# A Nanobody at the Edge of a DUF4377 Domain: Side Chains and Their Predicted Effects

The target is a DUF4377 domain-containing protein from Bacteroidota, and the sequence shown may be one domain of it. The binder is a nanobody of 118 residues. Both chains are numbered sequentially as shown, not by an antibody scheme.

Target sequence: MQCSKNSAESNEKIMIVGPQLVDCEGVSPMKCMQVKAKESDNWEYFYGNIQGFNYESGYEYVIKVKVEEVKNPPADGSSQQYTLITQVSKTKK

Starting nanobody sequence: QVQLVESGGGLVQPGGSLRLSCVASGFSFSLYIMNWFRQAPGKEREFVAGVSVSGRSTYYADSVKGRFTVSRDDAKNTVYLQMNSLKPEDTGVYYCKRASRSYPSILWGQGTQVTVSS

Co-folded model of the target and the binder:
Amino acid sequence: MQCSKNSAESNEKIMIVGPQLVDCEGVSPMKCMQVKAKESDNWEYFYGNIQGFNYESGYEYVIKVKVEEVKNPPADGSSQQYTLITQVSKTKK
Amino acid sequence: QVQLVESGGGLVQPGGSLRLSCVASGFSFSLYIMNWFRQAPGKEREFVAGVSVSGRSTYYADSVKGRFTVSRDDAKNTVYLQMNSLKPEDTGVYYCKRASRSYPSILWGQGTQVTVSS
């Protein structure tokens, strides 16, 4: 009998974080980090926080984050929370 | 531009199957949990299924467990809903939704109609 092992991908993702907060529009005007999944992607606004991550302007980061569902009432569906696992790099820009 | 586009709906007899697709564009799809919701006439939208960023964890409403399967293909920026053993009560417009980050940023697709009827 053979056991099948599958090294499945966890809820961990690499995230690239840009060096400047930018003006963005949520429910009201705010400042947003810029993030992307891959170097070739375009920057997108990140409206929340990343738990455990101390953002400092002037640096581009590569971080590993855990992405978890935050349970909500069924009518609204789920949302997600990002938590820092590892700061892979922090580069002055 | 940021959008979600559903397809694959249609008319099917009870007991039949359909596979829905939702193609995402304009954002880093791989960073998001993706959900399916549905809305029957005269009712509120209700959660159907969700899939984690890794694709390994899936979540289902009790009414569809064992019959529906959600999955994702990050290379194609697409989330799928395989619907088997369809019942008339599964009739409605099916929407995909990008899970919001800690700030609610509602992004819905346009919806695709599923009708289960003899």

The structures and the binding outcomes described here all come from computation; none has been measured.

The site on the target combines strands, loops and a short stretch of helix. Glu9 and Ser10 are helical. Strand residues include Lys13, Lys36, Glu44, Val67, Glu69, Gln80 and Tyr82, and a loop runs from Val70 to Ser79. The surface is mixed: charged groups lie beside small hydrophobic patches and exposed backbone.

In the starting model, the nanobody's CDR1 lies along the strands, with Leu31 against target Lys13, Met15 and Ala37, and Tyr32 hydrogen-bonded to target Glu44. In CDR2, Val53 sits on target Asn11, Lys13 and Val67. CDR3 runs beside the target's 70s loop, where binder Ser100 pairs backbone to backbone with target Gln80. This is the first working design, and each mutant below is compared with the working design of its moment.

1. The first mutant carries two changes, Ile33 to Pro in CDR1 and Tyr103 to Asn in CDR3. Ile33 packs against target Glu69 and Gln80 and makes a backbone hydrogen bond to Gln80; Tyr103 lies against target Gly26 and Tyr47. Due to Ile33 to Pro and Tyr103 to Asn, the interaction is predicted to be undermined, and the working design stands. The model gives no reliable placement for the new residues. A plausible reason is lost packing surface, since both replacements are smaller, but the two effects cannot be separated.

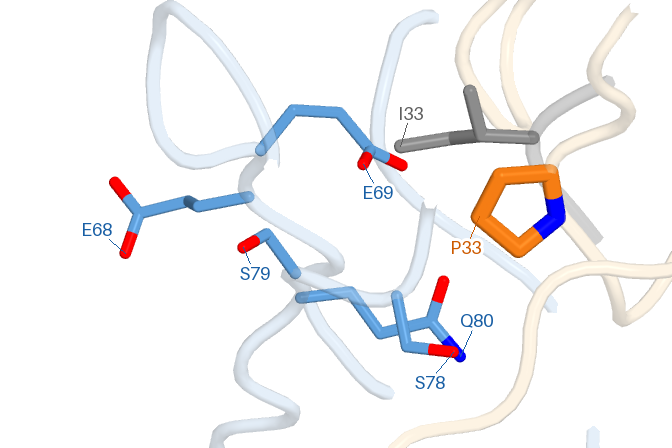
Ile33 to Pro, with the old side chain in gray, the new one in orange and target residues, including Glu69 and Gln80, in blue. Dashes in these pictures mark polar contacts in a single prediction; the description keeps to bonds found in a majority of the models.

2. This mutant combines Ser54 to Asp and Tyr59 to Val in CDR2 with Tyr103 to Gly in CDR3. The Ser54 side chain hydrogen-bonds to the backbone of target Glu9 and rests on Ser10; Tyr59 packs on target Glu69, and Tyr103 on Gly26 and Tyr47. The triple change, compared with the working design, is predicted to reduce affinity for the target, and it is not kept. No dependable new contacts can be read. The set removes two aromatic rings and brings a negative charge near target Glu9, which may explain the loss, though no single change can be blamed.

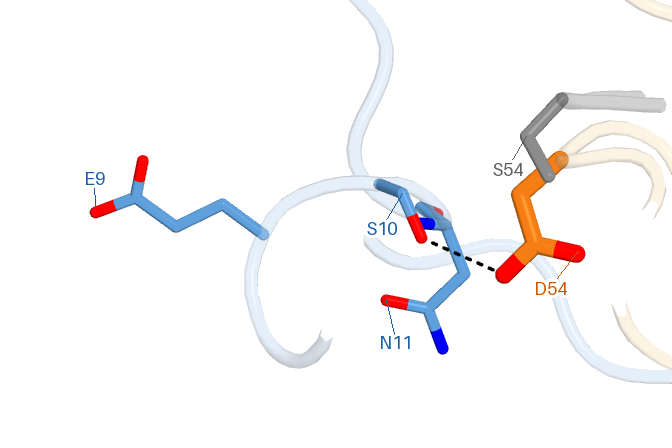
Ser54 to Asp, shown with target residues Glu9, Ser10 and Asn11.

3. Here there is one change, Ala99 to Asn in CDR3. Ala99 only grazes target Ser78, Ser79 and Gln80. With Ala99 to Asn, the binder is predicted to bind the target far more tightly, and Asn99 enters the working design. Its side chain now hydrogen-bonds to the backbone of target Asp76, Gly77 and Ser78, and it packs on Ser78 and Ser79, with a backbone hydrogen bond to Gln80. Elsewhere, binder Ser28 gains contacts with target Ala37 and Asp41, while Leu31 loses some of its own. The likely reason is polarity: asparagine can hydrogen-bond to the exposed loop backbone, and alanine's methyl group cannot.

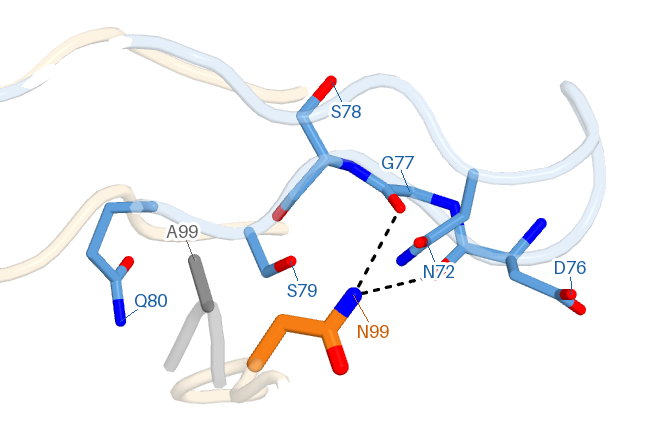
Ala99 to Asn, shown with target residues Asp76, Gly77, Ser78, Ser79 and Gln80.

4. Three changes come together: Ser54 to Val in CDR2, and Asn99 to Gly and Arg101 to Trp in CDR3. Ser54 packs on target Ser10 and hydrogen-bonds to Asn11 through both side chain and backbone. Asn99 has the loop contacts just described, and Arg101 packs on target Val70 and hydrogen-bonds to Gln81. The binder with these changes should, by prediction, bind the target far less avidly than the working design, which stays as it was. The new residues have no trustworthy pose. Valine's side chain cannot replace serine's hydrogen bond, and this may contribute, but the share of each change is unknown.

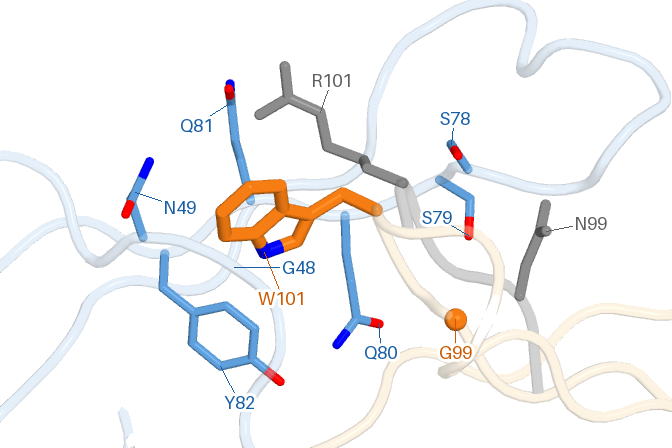
Asn99 to Gly and Arg101 to Trp, shown with target residues including Ser78, Ser79, Gln80 and Gln81.

5. A single change, Ser102 to Leu, is made in CDR3. Ser102 is a small residue resting against target Tyr47. Due to Ser102 to Leu, the interaction is predicted to be severely undermined, and Ser102 is retained. The modelled position of the leucine is too uncertain to interpret. Since nothing else changes, the effect belongs to this substitution; the likeliest reason is size, with a bulkier side chain fitting poorly where serine sits close to the target.

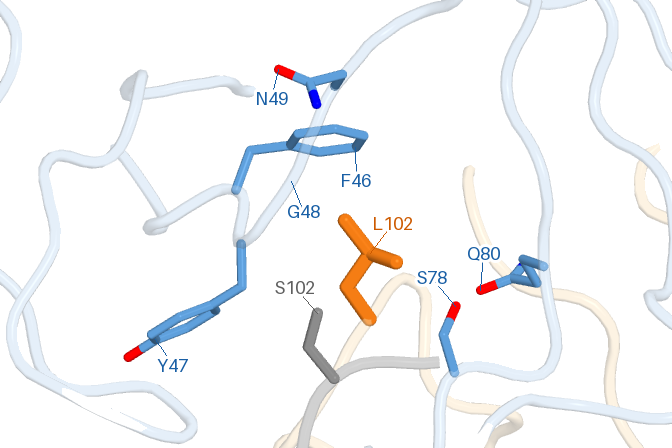
Ser102 to Leu, shown with target residues including Tyr47, Gly48 and Ser78.

6. This mutant pairs Ser52 to Gln in CDR2 with Arg101 to Ser in CDR3. Ser52 has only slight contact with target Asn11, while Arg101 packs on target Val70 and hydrogen-bonds to Gln81. The pair, compared with the working design, is predicted to enhance affinity for the target, and both changes are carried forward. Gln52 packs on target Asn11, and its side chain hydrogen-bonds to the backbone of Val67. Ser101 gives up the arginine's contacts for packing on Tyr82 and a backbone hydrogen bond to Ser78. The longer, polar glutamine probably reaches what serine could not, but the gain belongs to the pair.

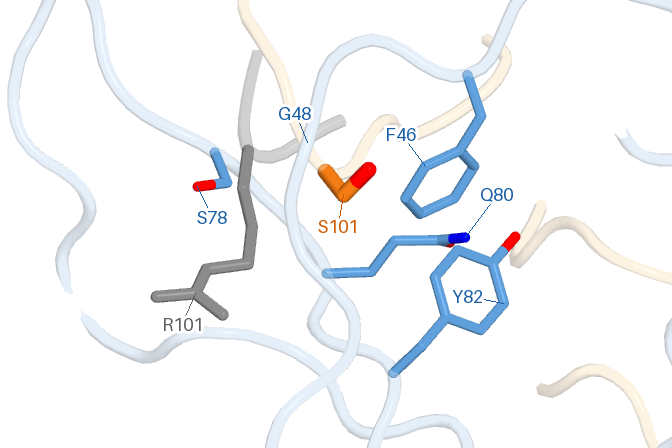
Arg101 to Ser, with the earlier binder laid onto the new pose, near target residues Ser78, Gln80 and Tyr82.

7. The changes are Ser30 to Pro in CDR1, and Val53 to Ile and Arg56 to Met in CDR2. Ser30 lies loosely near target Lys13 and Ala37, Val53 packs on Asn11, Lys13 and Val67, and Arg56 skirts Ala8 and Glu9. With these three changes, the binder is predicted to bind the target far less tightly, and none is kept. Yet Ile53 holds all of valine's contacts and adds target Glu12. Binder Ser28 loses packing on target Lys36 and Ala37 and trades a hydrogen bond to Asp41 for one to Glu44. These modest shifts do not explain so large a drop.

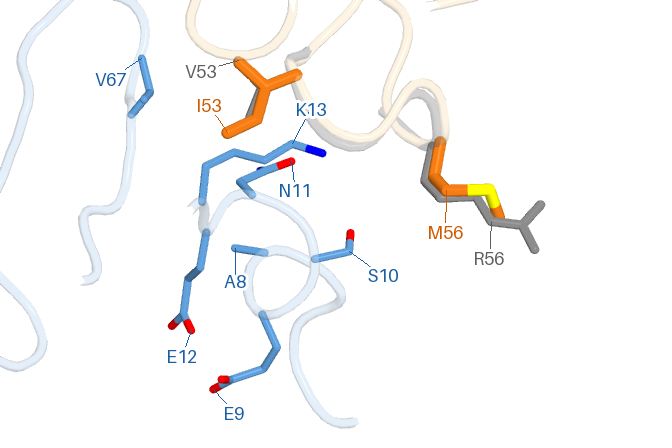
Val53 to Ile and Arg56 to Met, shown with target residues including Glu9, Asn11, Lys13 and Val67.

8. Only Val53 to Gln is changed, in CDR2. Val53 packs on target Asn11, Lys13 and Val67. The binder with Val53 to Gln should, by prediction, bind the target far less avidly than the working design, so valine stays. No confident arrangement emerges for the glutamine. Because the change stands alone, the loss can be assigned to it. A likely reason is polarity: glutamine is a poorer partner than valine for the hydrophobic side chain of target Val67.

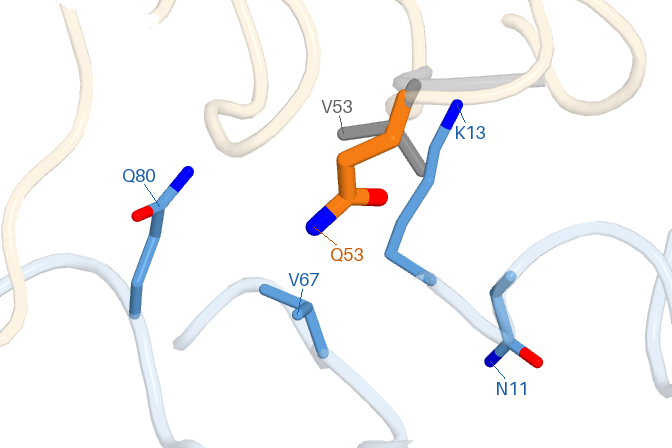
Val53 to Gln, shown with target residues Asn11, Lys13, Val67 and Gln80.

9. Three changes are made: Gln52 to Thr and Arg56 to Gly in CDR2, and Asn99 to Gly in CDR3. Gln52 packs on target Asn11 and hydrogen-bonds to the Val67 backbone. Arg56 is marginal, near Ala8 and Glu9. Asn99 now packs on target Ser79 and Gln80, with a side-chain hydrogen bond to the Ser79 backbone. Due to the three changes, the interaction is predicted to be reinforced, and all enter the working design. Thr52 packs on target Glu69, while Gly56 and Gly99 make only slight contact. Binder Phe37 gains packing on target Pro73, Pro74 and Ala75. That hydrophobic contact may offset the lost hydrogen bonds, but no single change can claim the gain.

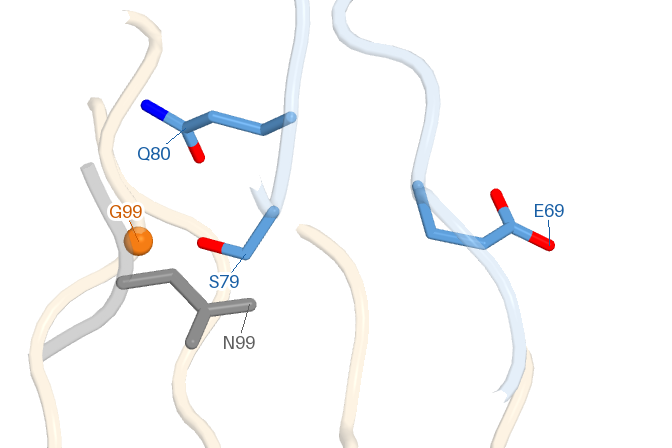
Asn99 to Gly, shown with target residues Glu69, Ser79 and Gln80.

10. The next mutant has Ser28 to Thr and Leu31 to Val in CDR1, with Tyr59 to Phe in CDR2. The Ser28 side chain hydrogen-bonds to the backbone of target Ala37, and its own backbone bonds to Glu44. Leu31 packs on Lys13 and Ala37 and makes a backbone hydrogen bond to Tyr82; Tyr59 packs on Glu69 and Lys71. The triple change, compared with the working design, is predicted to reduce affinity for the target greatly, and it is dropped. The replacements cannot be placed with confidence. All three are chemically conservative, and the contacts do not show which one matters.

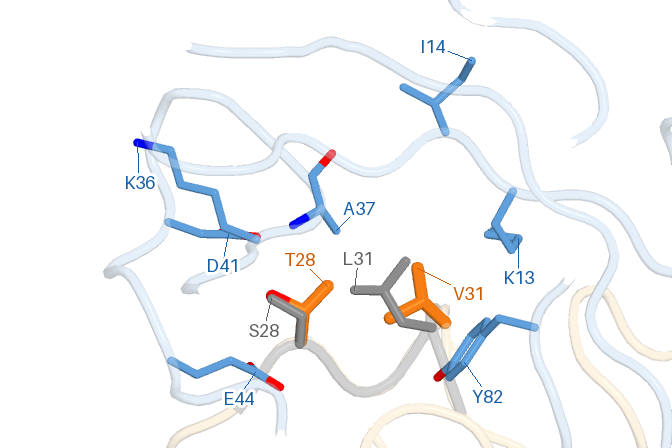
Ser28 to Thr and Leu31 to Val, laid onto the earlier design's pose near target residues including Lys13, Ala37, Glu44 and Tyr82.

11. Tyr32 to His and Ile33 to Leu in CDR1 join Ser102 to Met in CDR3. Tyr32 hydrogen-bonds to target Glu44. Ile33 packs on Val67, Glu68, Glu69 and Gln80, with a backbone hydrogen bond to Gln80, and Ser102 lies close to Tyr47 and Gly48. With these changes, the binder is predicted to bind the target far less tightly, and the working design is unchanged. The model settles on no clear new contacts. Methionine, like leucine before it, is much larger than the serine at 102, which may contribute; the two CDR1 changes may matter as well.

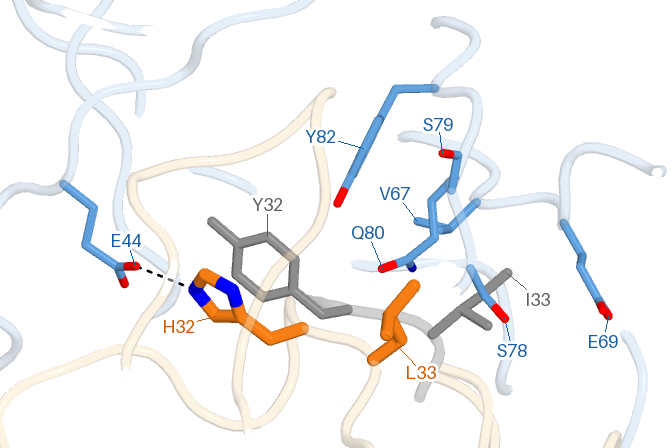
Tyr32 to His and Ile33 to Leu, shown with target residues including Glu44, Val67, Glu69 and Gln80.

12. Gly99 to His is the only change, in CDR3. Gly99 barely meets target Ser79 and Gln80. The binder with Gly99 to His should, by prediction, bind the target far less avidly than the working design, and glycine stays. Locally, His99 makes more contacts, packing on target Ser78 and Ser79 with a backbone hydrogen bond to Gln80. Elsewhere, binder Phe37 loses its packing on target Pro73 and Pro74, and Ile33 loses Glu68. The bulk of histidine may cost the interface this hydrophobic packing, an inference that fits the contacts without proving the cause.

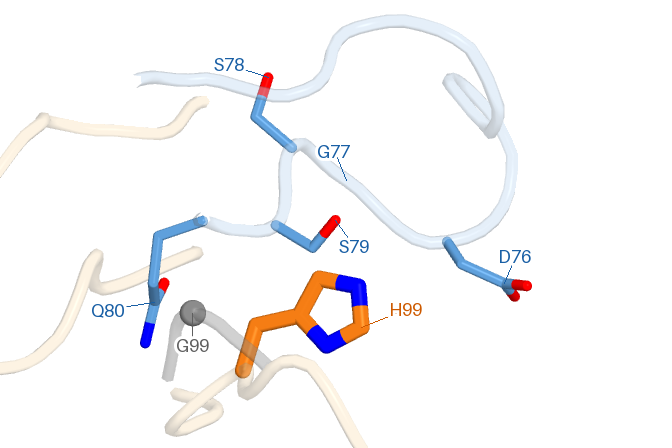
Gly99 to His, shown with target residues Asp76, Gly77, Ser78, Ser79 and Gln80.

13. Two CDR3 changes are paired: Ser101 to Arg, which restores the starting residue, and Ile106 to Pro. Ser101 sits near target Gly48, Ser78 and Gln80, and Ile106 packs on Asp76. Due to Ser101 to Arg and Ile106 to Pro, the interaction is predicted to be strongly undermined, and neither change is kept. The new side chains have no well-defined positions. Arginine is far larger than serine and may no longer fit in this altered setting, but the proline could equally be responsible.

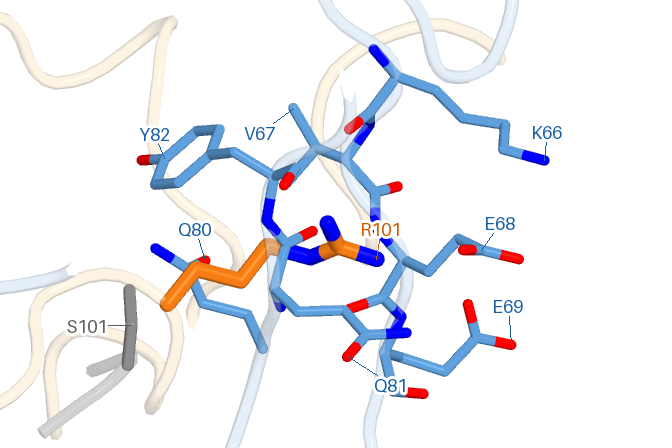
Ser101 to Arg, laid onto the earlier design's pose near target residues including Glu68, Glu69, Gln80 and Tyr82.

14. Both changes are in CDR1: Phe27 to Thr and Tyr32 to Met. Phe27 makes slight contact with target Glu44, and Tyr32 hydrogen-bonds to the same residue. The pair, compared with the working design, is predicted to reduce affinity for the target greatly, so both aromatic residues remain. The modelled interface is too uncertain to give new contacts. Methionine lacks tyrosine's hydroxyl group, so losing the bond to Glu44 is a reasonable explanation, though the change at Phe27 may share in it.

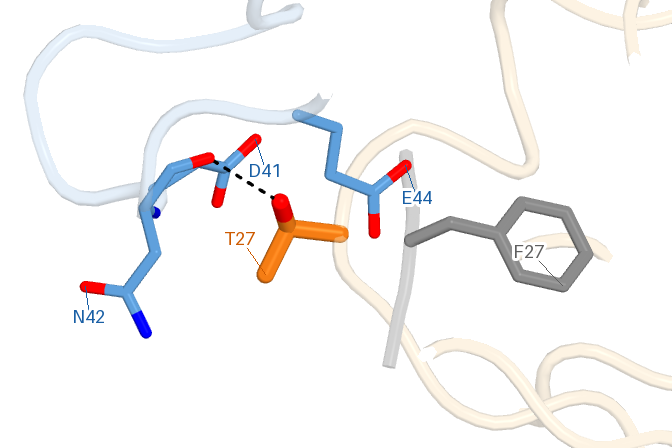
Phe27 to Thr, shown with target residues Asp41, Asn42 and Glu44.

15. Leu31 to His in CDR1 is combined with Ser54 to Pro in CDR2. Leu31 packs on target Lys13 and Ala37, with a backbone hydrogen bond to Tyr82; Ser54 packs on Ser10 and hydrogen-bonds to Lys13. With Leu31 to His and Ser54 to Pro, the binder is predicted to bind the target far less tightly, and the working design stands. Neither new residue is placed convincingly. Proline's side chain cannot replace serine's hydrogen bond, and histidine is less hydrophobic than leucine; either loss may contribute.

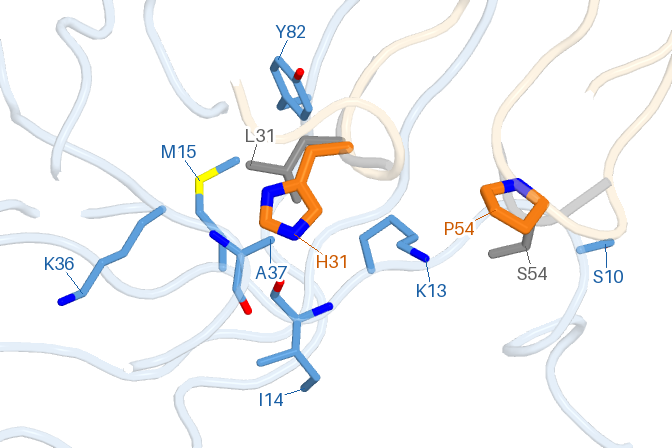
Leu31 to His and Ser54 to Pro, laid onto the earlier design's pose near target residues including Ser10, Lys13 and Ala37.

16. This mutant has Ser28 to Tyr and Tyr32 to Thr in CDR1, with Ser54 to Arg in CDR2. Ser28 bonds to target Ala37 and Glu44, Tyr32 hydrogen-bonds to Glu44, and Ser54 packs on Ser10 and hydrogen-bonds to Lys13. The binder with these changes should, by prediction, bind the target far less avidly than the working design, and all three are set aside. No new contact can be trusted. Arginine brings a positive charge towards target Lys13, where repulsion is likely, but the other changes may weigh as much.

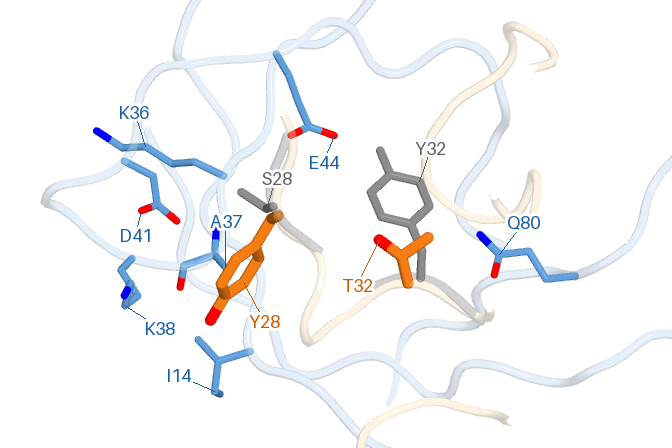
Ser28 to Tyr and Tyr32 to Thr, laid onto the earlier design's pose near target residues including Ala37, Asp41 and Glu44.

17. Tyr32 to Phe in CDR1 is paired with Tyr103 to Asp in CDR3. Tyr32 hydrogen-bonds to target Glu44, while Tyr103 now has only light contact with Val27 and Asp76. Due to Tyr32 to Phe and Tyr103 to Asp, the interaction is predicted to be strongly undermined, and both tyrosines stay. Again the model offers no firm new contacts. Phenylalanine keeps the ring but lacks the hydroxyl, and aspartate adds negative charge near target Asp76; either could explain the loss.

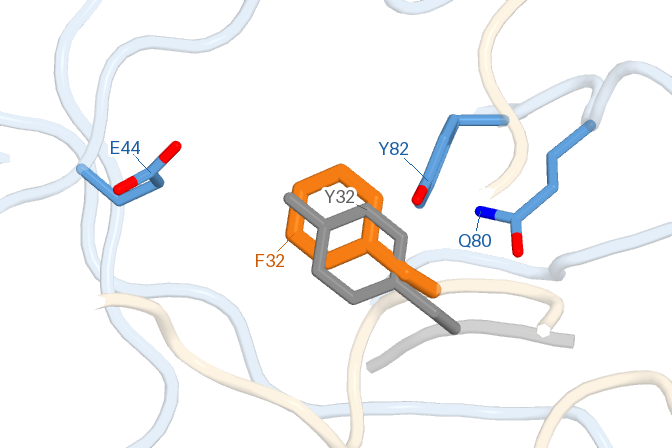
Tyr32 to Phe, shown with target residues Glu44, Gln80 and Tyr82.

The overall best is the ninth mutant. It differs from the starting nanobody by Ser52 to Thr, Arg56 to Gly, Ala99 to Gly and Arg101 to Ser, and it is predicted to bind far more tightly than the start.

Final nanobody sequence: QVQLVESGGGLVQPGGSLRLSCVASGFSFSLYIMNWFRQAPGKEREFVAGVTVSGGSTYYADSVKGRFTVSRDDAKNTVYLQMNSLKPEDTGVYYCKRGSSSYPSILWGQGTQVTVSS

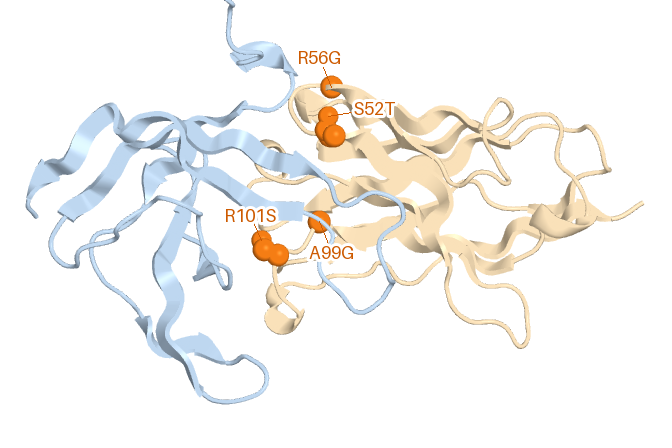
The whole final complex, with the target in pale blue, the binder in pale orange and the side chains that differ from the start as orange spheres.

What this target wants from a binder, as far as the predictions go, is a close fit built from a few distinct kinds of side chain. In CDR1, they favor leucine at 31 against target Lys13 and Ala37, tyrosine at 32 for the hydrogen bond to Glu44, and isoleucine at 33 over Val67, Glu69 and Gln80. Every replacement tried at these positions does worse, though always in company with other changes.

In CDR2, position 53 calls for a compact hydrophobic residue. Glutamine fails there on its own; isoleucine fails only within a group, so its case is open. Serine at 54 suits the polar ground around Ser10 and Lys13, and aspartate, valine, proline and arginine all accompany losses. Tyrosine at 59 packs on Glu69 and Lys71, and is best kept until it is tested alone.

In CDR3, small residues are favored beside the target's loops. Leucine alone at 102 is costly. Position 99 depends on its surroundings: asparagine greatly improves on alanine in the starting context, glycine belongs to a later improved combination, and histidine is then harmful despite its added contacts. Serine at 101 also arrives within an improved pair. Framework Phe37 and Phe47 add hydrophobic packing near Pro73.

The predictions therefore favor keeping the CDR1 and CDR2 anchors, avoiding bulk at 99 and 102, and avoiding added charge near Glu9, Lys13 or Asp76. They also advise against judging a change by its local contacts alone.